# Nanobody design review: a Bacillota zinc-finger domain protein

A tryptophan on a helix of the target meets all three CDR loops of the starting nanobody. The target is a transcription factor zinc-finger domain-containing protein from Bacillota. Every structure and binding outcome here is computed rather than measured.

Target sequence: MEFEKGSTRIYRCPICQVDTPHSIRGQRGETYAVLCTNCEGGALVNEDDLRLYQLRWEEELREILDSLERETTEGGYEDI

Starting binder: QVQLQESGGGLVQPGGSLRLSCAASGSIFFPIAMGWYRQTPGNQRELVATIVIGDKILYADSLKGRFTISRENAENTVYLQMNSLKPEDTAIYYCKYLRYLAIGRYEEYWGQGTQVTVSS

In silico complex, binder last:
Amino acid sequence: MEFEKGSTRIYRCPICQVDTPHSIRGQRGETYAVLCTNCEGGALVNEDDLRLYQLRWEEELREILDSLERETTEGGYEDI
Amino acid sequence: QVQLQESGGGLVQPGGSLRLSCAASGSIFFPIAMGWYRQTPGNQRELVATIVIGDKILYADSLKGRFTISRENAENTVYLQMNSLKPEDTAIYYCKYLRYLAIGRYEEYWGQGTQVTVSS
Repeated sequence: MEFEKGSTRIYRCPICQVDTPHSIRGQRGETYAVLCTNCEGGALVNEDDLRLYQLRWEEELREILDSLERETTEGGYEDI
Repeated sequence: QVQLQESGGGLVQPGGSLRLSCAASGSIFFPIAMGWYRQTPGNQRELVATIVIGDKILYADSLKGRFTISRENAENTVYLQMNSLKPEDTAIYYCKYLRYLAIGRYEEYWGQGTQVTVSS
């Protein structure tokens, strides 16, 4: 199981109208059952869509971290 | 909407300690980062410390070792423990909450600020 039961993954919540962490509840074939951790709304998500979303989220997170790290080390990187 | 309330500022002698608190309320979910900035007159706000999703903590290099950021997830609250305070730490300290909405869509929320004054 690529997305472990009980773990959370970022996905669009149609009720909240924004991306939220979703709890992975189970899998049947290539479909995952997930719950929005904000509103507890449930959804069925195709495995490929969920995977693509995680890749985009991971890239976005890396850019955010790089920006924040630049703020901490004006003129250089964190020495620890 | 996210509303931030800072507290814990005040007047303290050099070498003293203060603990700042920032409580978030409103549409609270999934902060990508929540932390502290400070500002002196005539200067831009500068990062002090922030907690980032995945429990990563970042500190400004000049303040590392004297300040500690922590959080209380159940109350959506972050704390800044400031030890060995110096006159140059005098500033308005602002809480910042970076809310993630979607790829490429973020909202920044700032508290009203709490004054920290380190003086004899």

Numbering runs sequentially along each chain and follows no antibody scheme. The tryptophan, target W57, leads into a hydrophobic helical stripe of L61, I64, L65 and L68, bordered by E60 and E69. Beside it lies a target strand carrying V18, D19 and P21. Each step edits the template, meaning the best design so far, and is compared with it.

1. With A102E applied, predicted binding is maintained. In CDR3, A102 only grazes target D19, whereas glutamate forms a salt bridge with target R12. The pose also shifts, gaining contacts at the target's tail and losing some along the helix, which may offset the bridge. The template stands.

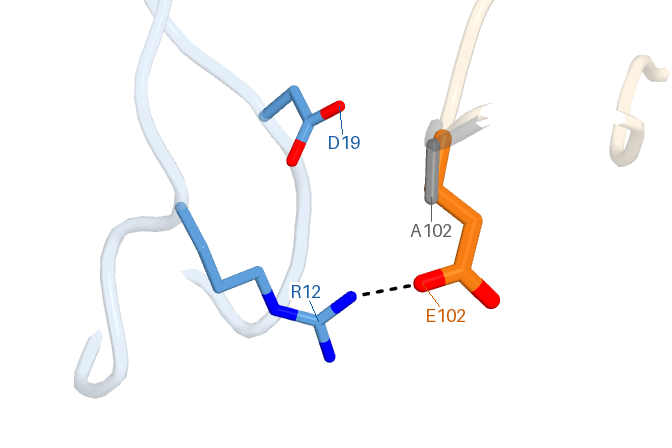
A102E is shown with the old side chain in gray, the new one in orange, and target R12 and D19 in blue. Dashes in these pictures mark polar contacts in a single prediction; some don't hold up in repeat predictions, and the text doesn't count them.

2. I32A/I53V/L58E/A102I is predicted to be strongly affinity-reducing and is dropped. No reliable pose emerges. Binder I32 and I53 had covered target W57 and L61, and binder L58 had rested on target L68 and E69. Lost hydrophobic bulk and a new acid beside E69 are both plausible causes.

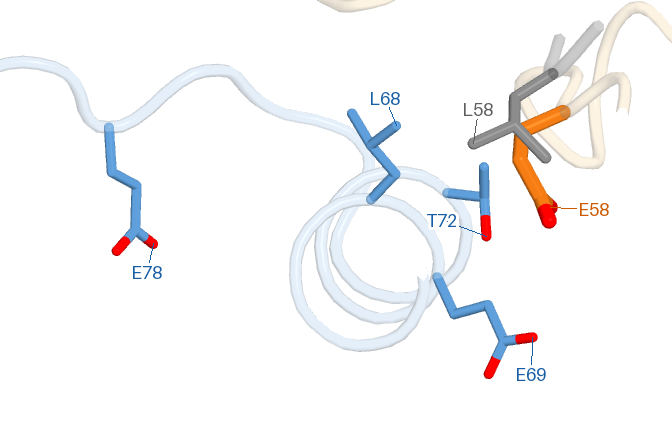
L58E is shown with target L68, E69, T72 and E78.

3. Once F30L/Y100K/L101Y/A102K is introduced, binding is expected to stay level with the template, which is retained. Leucine at CDR1 position 30 still covers target P21 and W57. In CDR3, K100 trades a hydrogen bond to target D19 for a salt bridge with E60, while Y101 preserves the backbone bond to D19.

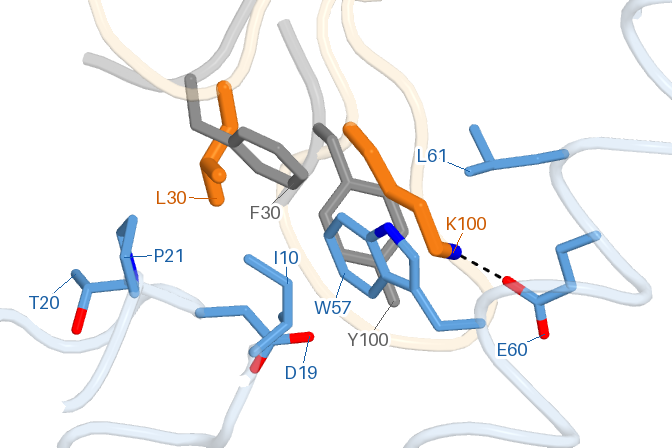
F30L and Y100K are shown with target D19, P21, W57 and E60.

4. With Y59H included, the binder is predicted to track the template closely. Either ring at this CDR2 position merely brushes target T72, so little seems to be at stake. The edit is not kept.

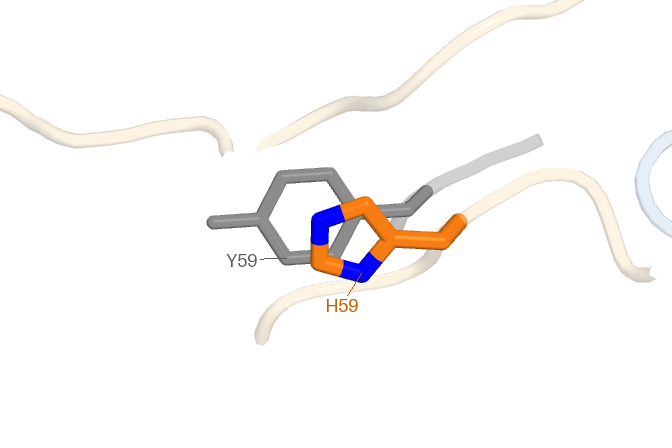
Y59H is shown with no target residue near enough to draw.

5. With G104D applied, modelled binding is about unchanged. The CDR3 glycine hardly meets target E60, and aspartate puts a like charge near it at no evident cost. The template stays.

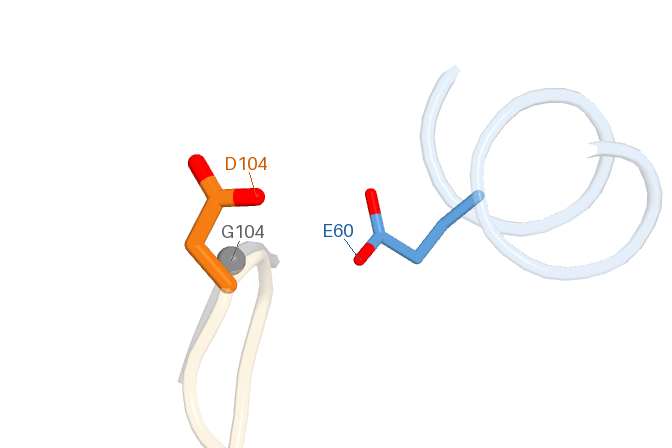
G104D is shown with target E60.

6. F29Y/F30D/I32R/I103T is computed to be strongly affinity-reducing and is discarded. The complex cannot be modelled with confidence. In CDR1, F30 had covered target I10, P21 and W57, and I32 had met the helical stripe. Charges probably suit these greasy surfaces poorly, though no edit is isolated.

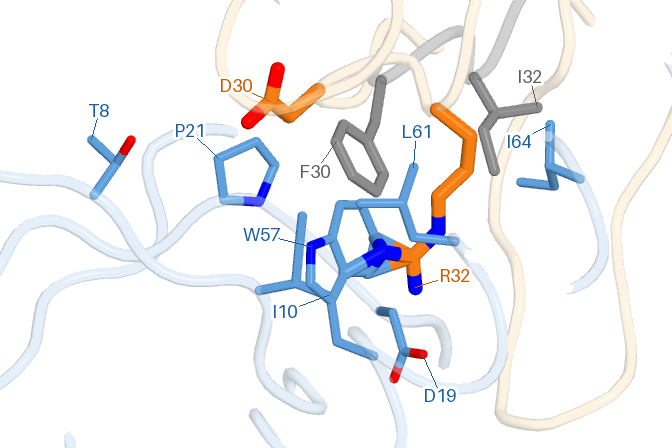
I32R and F30D are shown with target I10, P21, W57, L61 and I64.

7. Once Y100W is introduced, binding is expected to increase over the template. Tryptophan keeps the hydrogen bond to target D19 and the packing against D19 and W57, and it also reaches E60. Binder I103 gains target Y53 but leaves E60, binder Y106 loses its hydrogen bond to E60, and binder F29 leaves target N38. The larger ring probably fills the space between strand and helix better while still donating a hydrogen bond. This variant becomes the template.

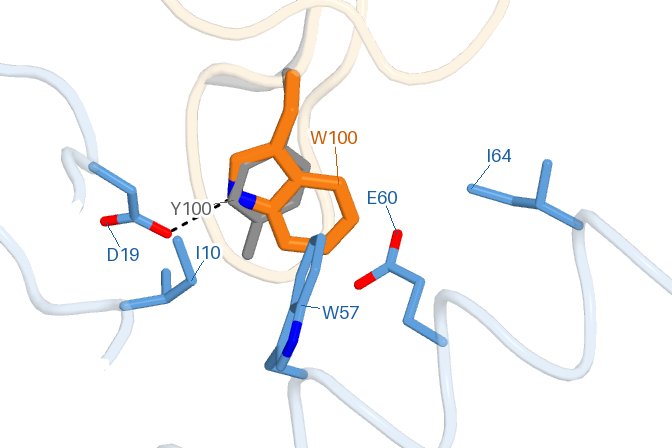
Y100W is shown with target D19, W57, E60 and I64.

8. With F30D/V52F/G104R/Y106M included, the binder is predicted to fall far short of the template, which stands. There is no dependable pose to inspect. Aspartate again replaces the hydrophobic residue at binder position 30. Added bulk may also crowd the places where binder V52 met target L65 and the G104 backbone bonded to target E60.

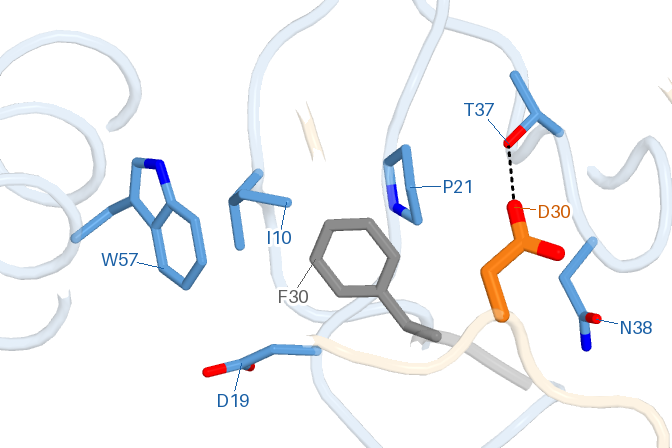
F30D is shown with target I10, D19, P21 and W57.

9. With I53G/W100F/A102G/Y106R applied, predicted binding is sharply reduced. Glycine at CDR2 position 53 gives up packing against target W57 and L61, and binder F100 cannot donate the side-chain hydrogen bond to target D19. Binder K56 also loses its bridge to target E69. New bridges from binder R106 to target E60 and E63 apparently cannot compensate, and the set is dropped.

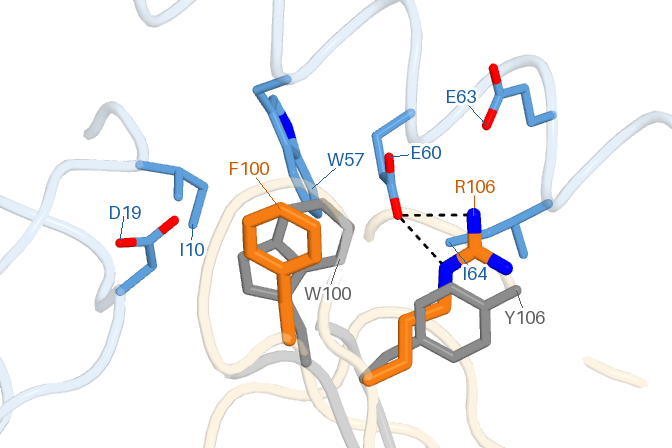
W100F and Y106R are shown with target D19, W57, E60 and E63.

10. K56R is predicted to be affinity-neutral and is not adopted here. Either base at this CDR2 position pairs with target E69, which probably explains the tie. Binder F29 regains target N38 without clear benefit.

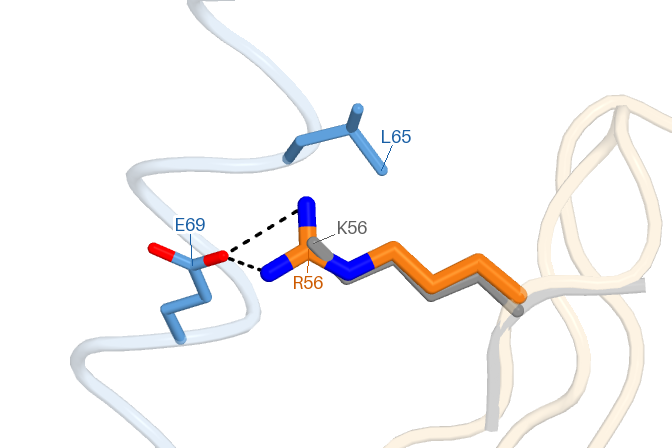
K56R is shown with target L65 and E69.

11. Once K56N/L58K/W100I/L101I is introduced, binding is expected to drop far below the template. The bridge to target E69 moves from binder position 56 to 58, which stops packing against target L68. Binder I100 lacks the hydrogen bond to target D19 and the contact with E60, and binder F30 slips off target I10 and W57. Looser packing around W57 may be responsible. None of the edits is kept.

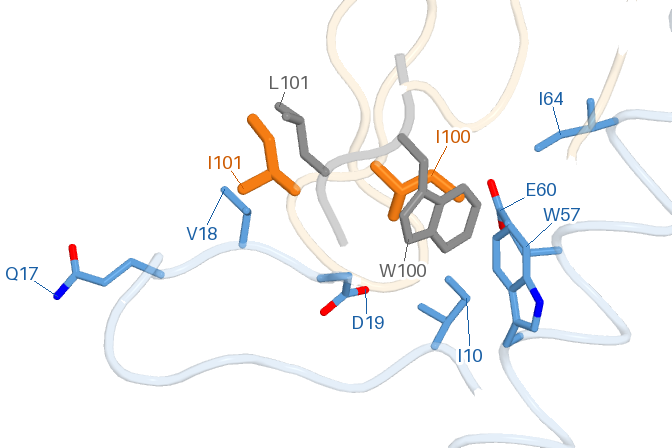
W100I and L101I are shown with target V18, D19, W57 and E60.

12. With I32L/L101S/G104T/Y106R included, the binder is predicted to underperform the template by a wide margin. Binder S101 loses both the packing against target V18 and the backbone bond to D19, and binder T104 loses the backbone bond to target E60. The pose shifts, and binder F30 and I103 leave target W57. These losses seem to outweigh binder L32 reaching W57 and R106 pairing with E60. The template stands.

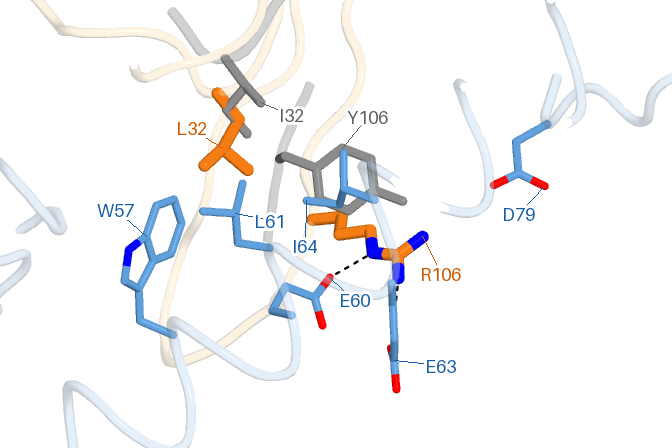
Y106R and I32L are shown with target W57, E60, L61 and I64.

13. With Y106H applied, computed binding holds steady. The CDR3 histidine keeps the contact with target I64 and adds packing and a hydrogen bond to E60. The contacts do not explain why this brings no gain, and tyrosine stays.

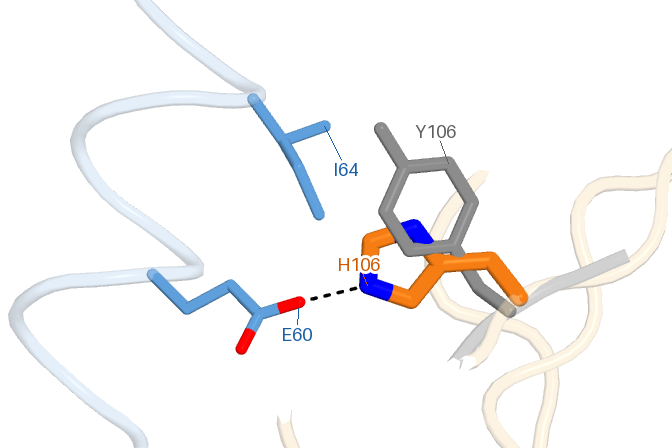
Y106H is shown with target E60 and I64.

14. F29L/F30Q/L98I/I103R is modelled as strongly affinity-reducing and is set aside. Binder Q30 only skims target P21, leaving I10 and W57. Binder I103 had lain against target Y53, R56 and W57, whereas arginine pairs with target E60 but sits near the like charge of target R56. Lost hydrophobic cover at both positions is a likely cause.

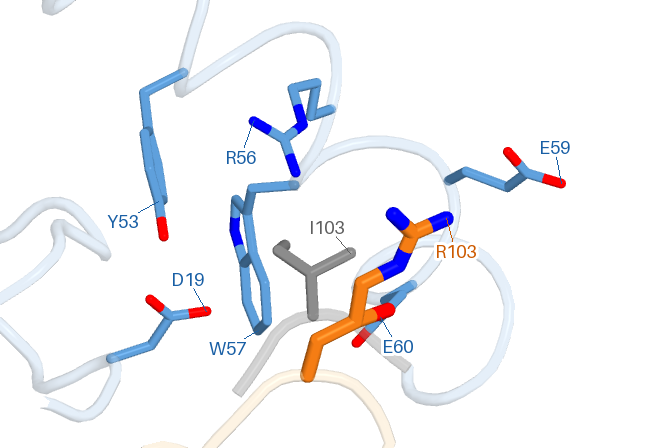
I103R is shown with target Y53, R56, W57 and E60.

15. Once K56F/L58P/L98D/G104D is introduced, binding is expected to decrease greatly, so the template remains. No trustworthy pose is available. Phenylalanine removes the charge that paired with target E69, proline may distort the CDR2 strand facing target L68, and the aspartates add negative charge near an acidic helix. Their shares in the loss cannot be separated.

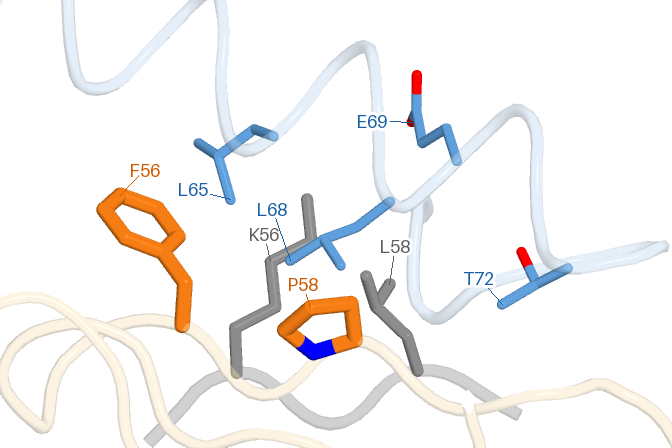
L58P and K56F are shown with target L65, L68, E69 and T72.

16. With F29I/F30L/K56R/A102E included, the binder is predicted to outbind the template. Binder F29 had no steady contact, whereas I29 rests against target V18, T20 and N38. Binder L30 keeps target I10, P21 and W57 and adds D19. Binder R56 adds packing to its bridge with target E69, binder E102 pairs with target R12, and the binder I103 backbone gains a bond to D19. Only F29I has not already appeared in a neutral step, but the background differs too, so the gain belongs to the set. All four edits are kept.

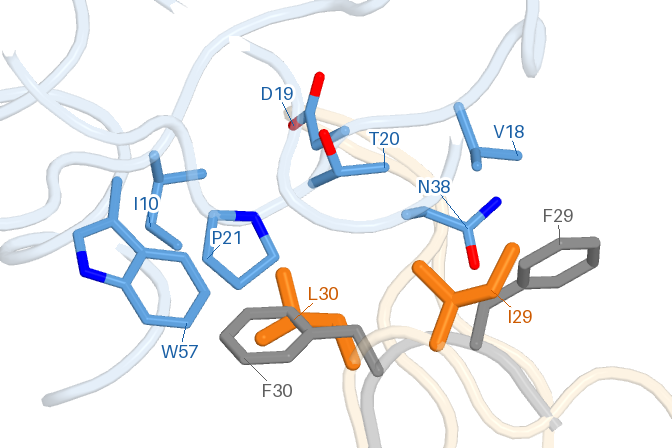
F30L and F29I are shown with target I10, V18, T20, P21, N38 and W57.

The best design overall is F29I/F30L/K56R/Y100W/A102E. It has a confidently modelled interface and is predicted to bind far better than the start.

Final binder: QVQLQESGGGLVQPGGSLRLSCAASGSIILPIAMGWYRQTPGNQRELVATIVIGDRILYADSLKGRFTISRENAENTVYLQMNSLKPEDTAIYYCKYLRWLEIGRYEEYWGQGTQVTVSS

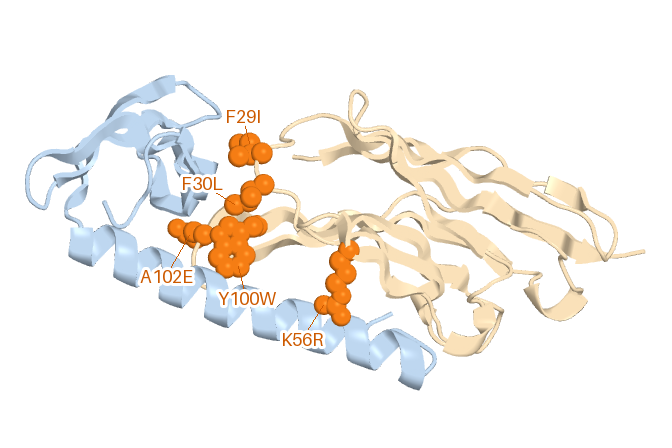
The final complex is shown with the target in pale blue, the binder in pale orange, and side chains that differ from the start as orange spheres.

The predictions favor a binder that surrounds target W57 with hydrophobic side chains while hydrogen bonding to target D19. On the binder, that means tryptophan at 100, leucine or phenylalanine at 30, isoleucine at 53 and 103, and a residue such as leucine at 101 that covers target V18 and keeps the backbone pairing. Binder I32, V52 and L58 cover the helical stripe, and framework Y37, L47 and D61 hold target E71 and T72.

Around this core, the predictions favor binder I29, a base at 56 and glutamate at 102 in combination, although an added salt bridge alone brings no clear gain. The changes to avoid are polar or charged residues at binder positions 30, 32, 58 and 103, and smaller side chains at 32, 53 and 101, with the caution that this evidence comes from grouped edits.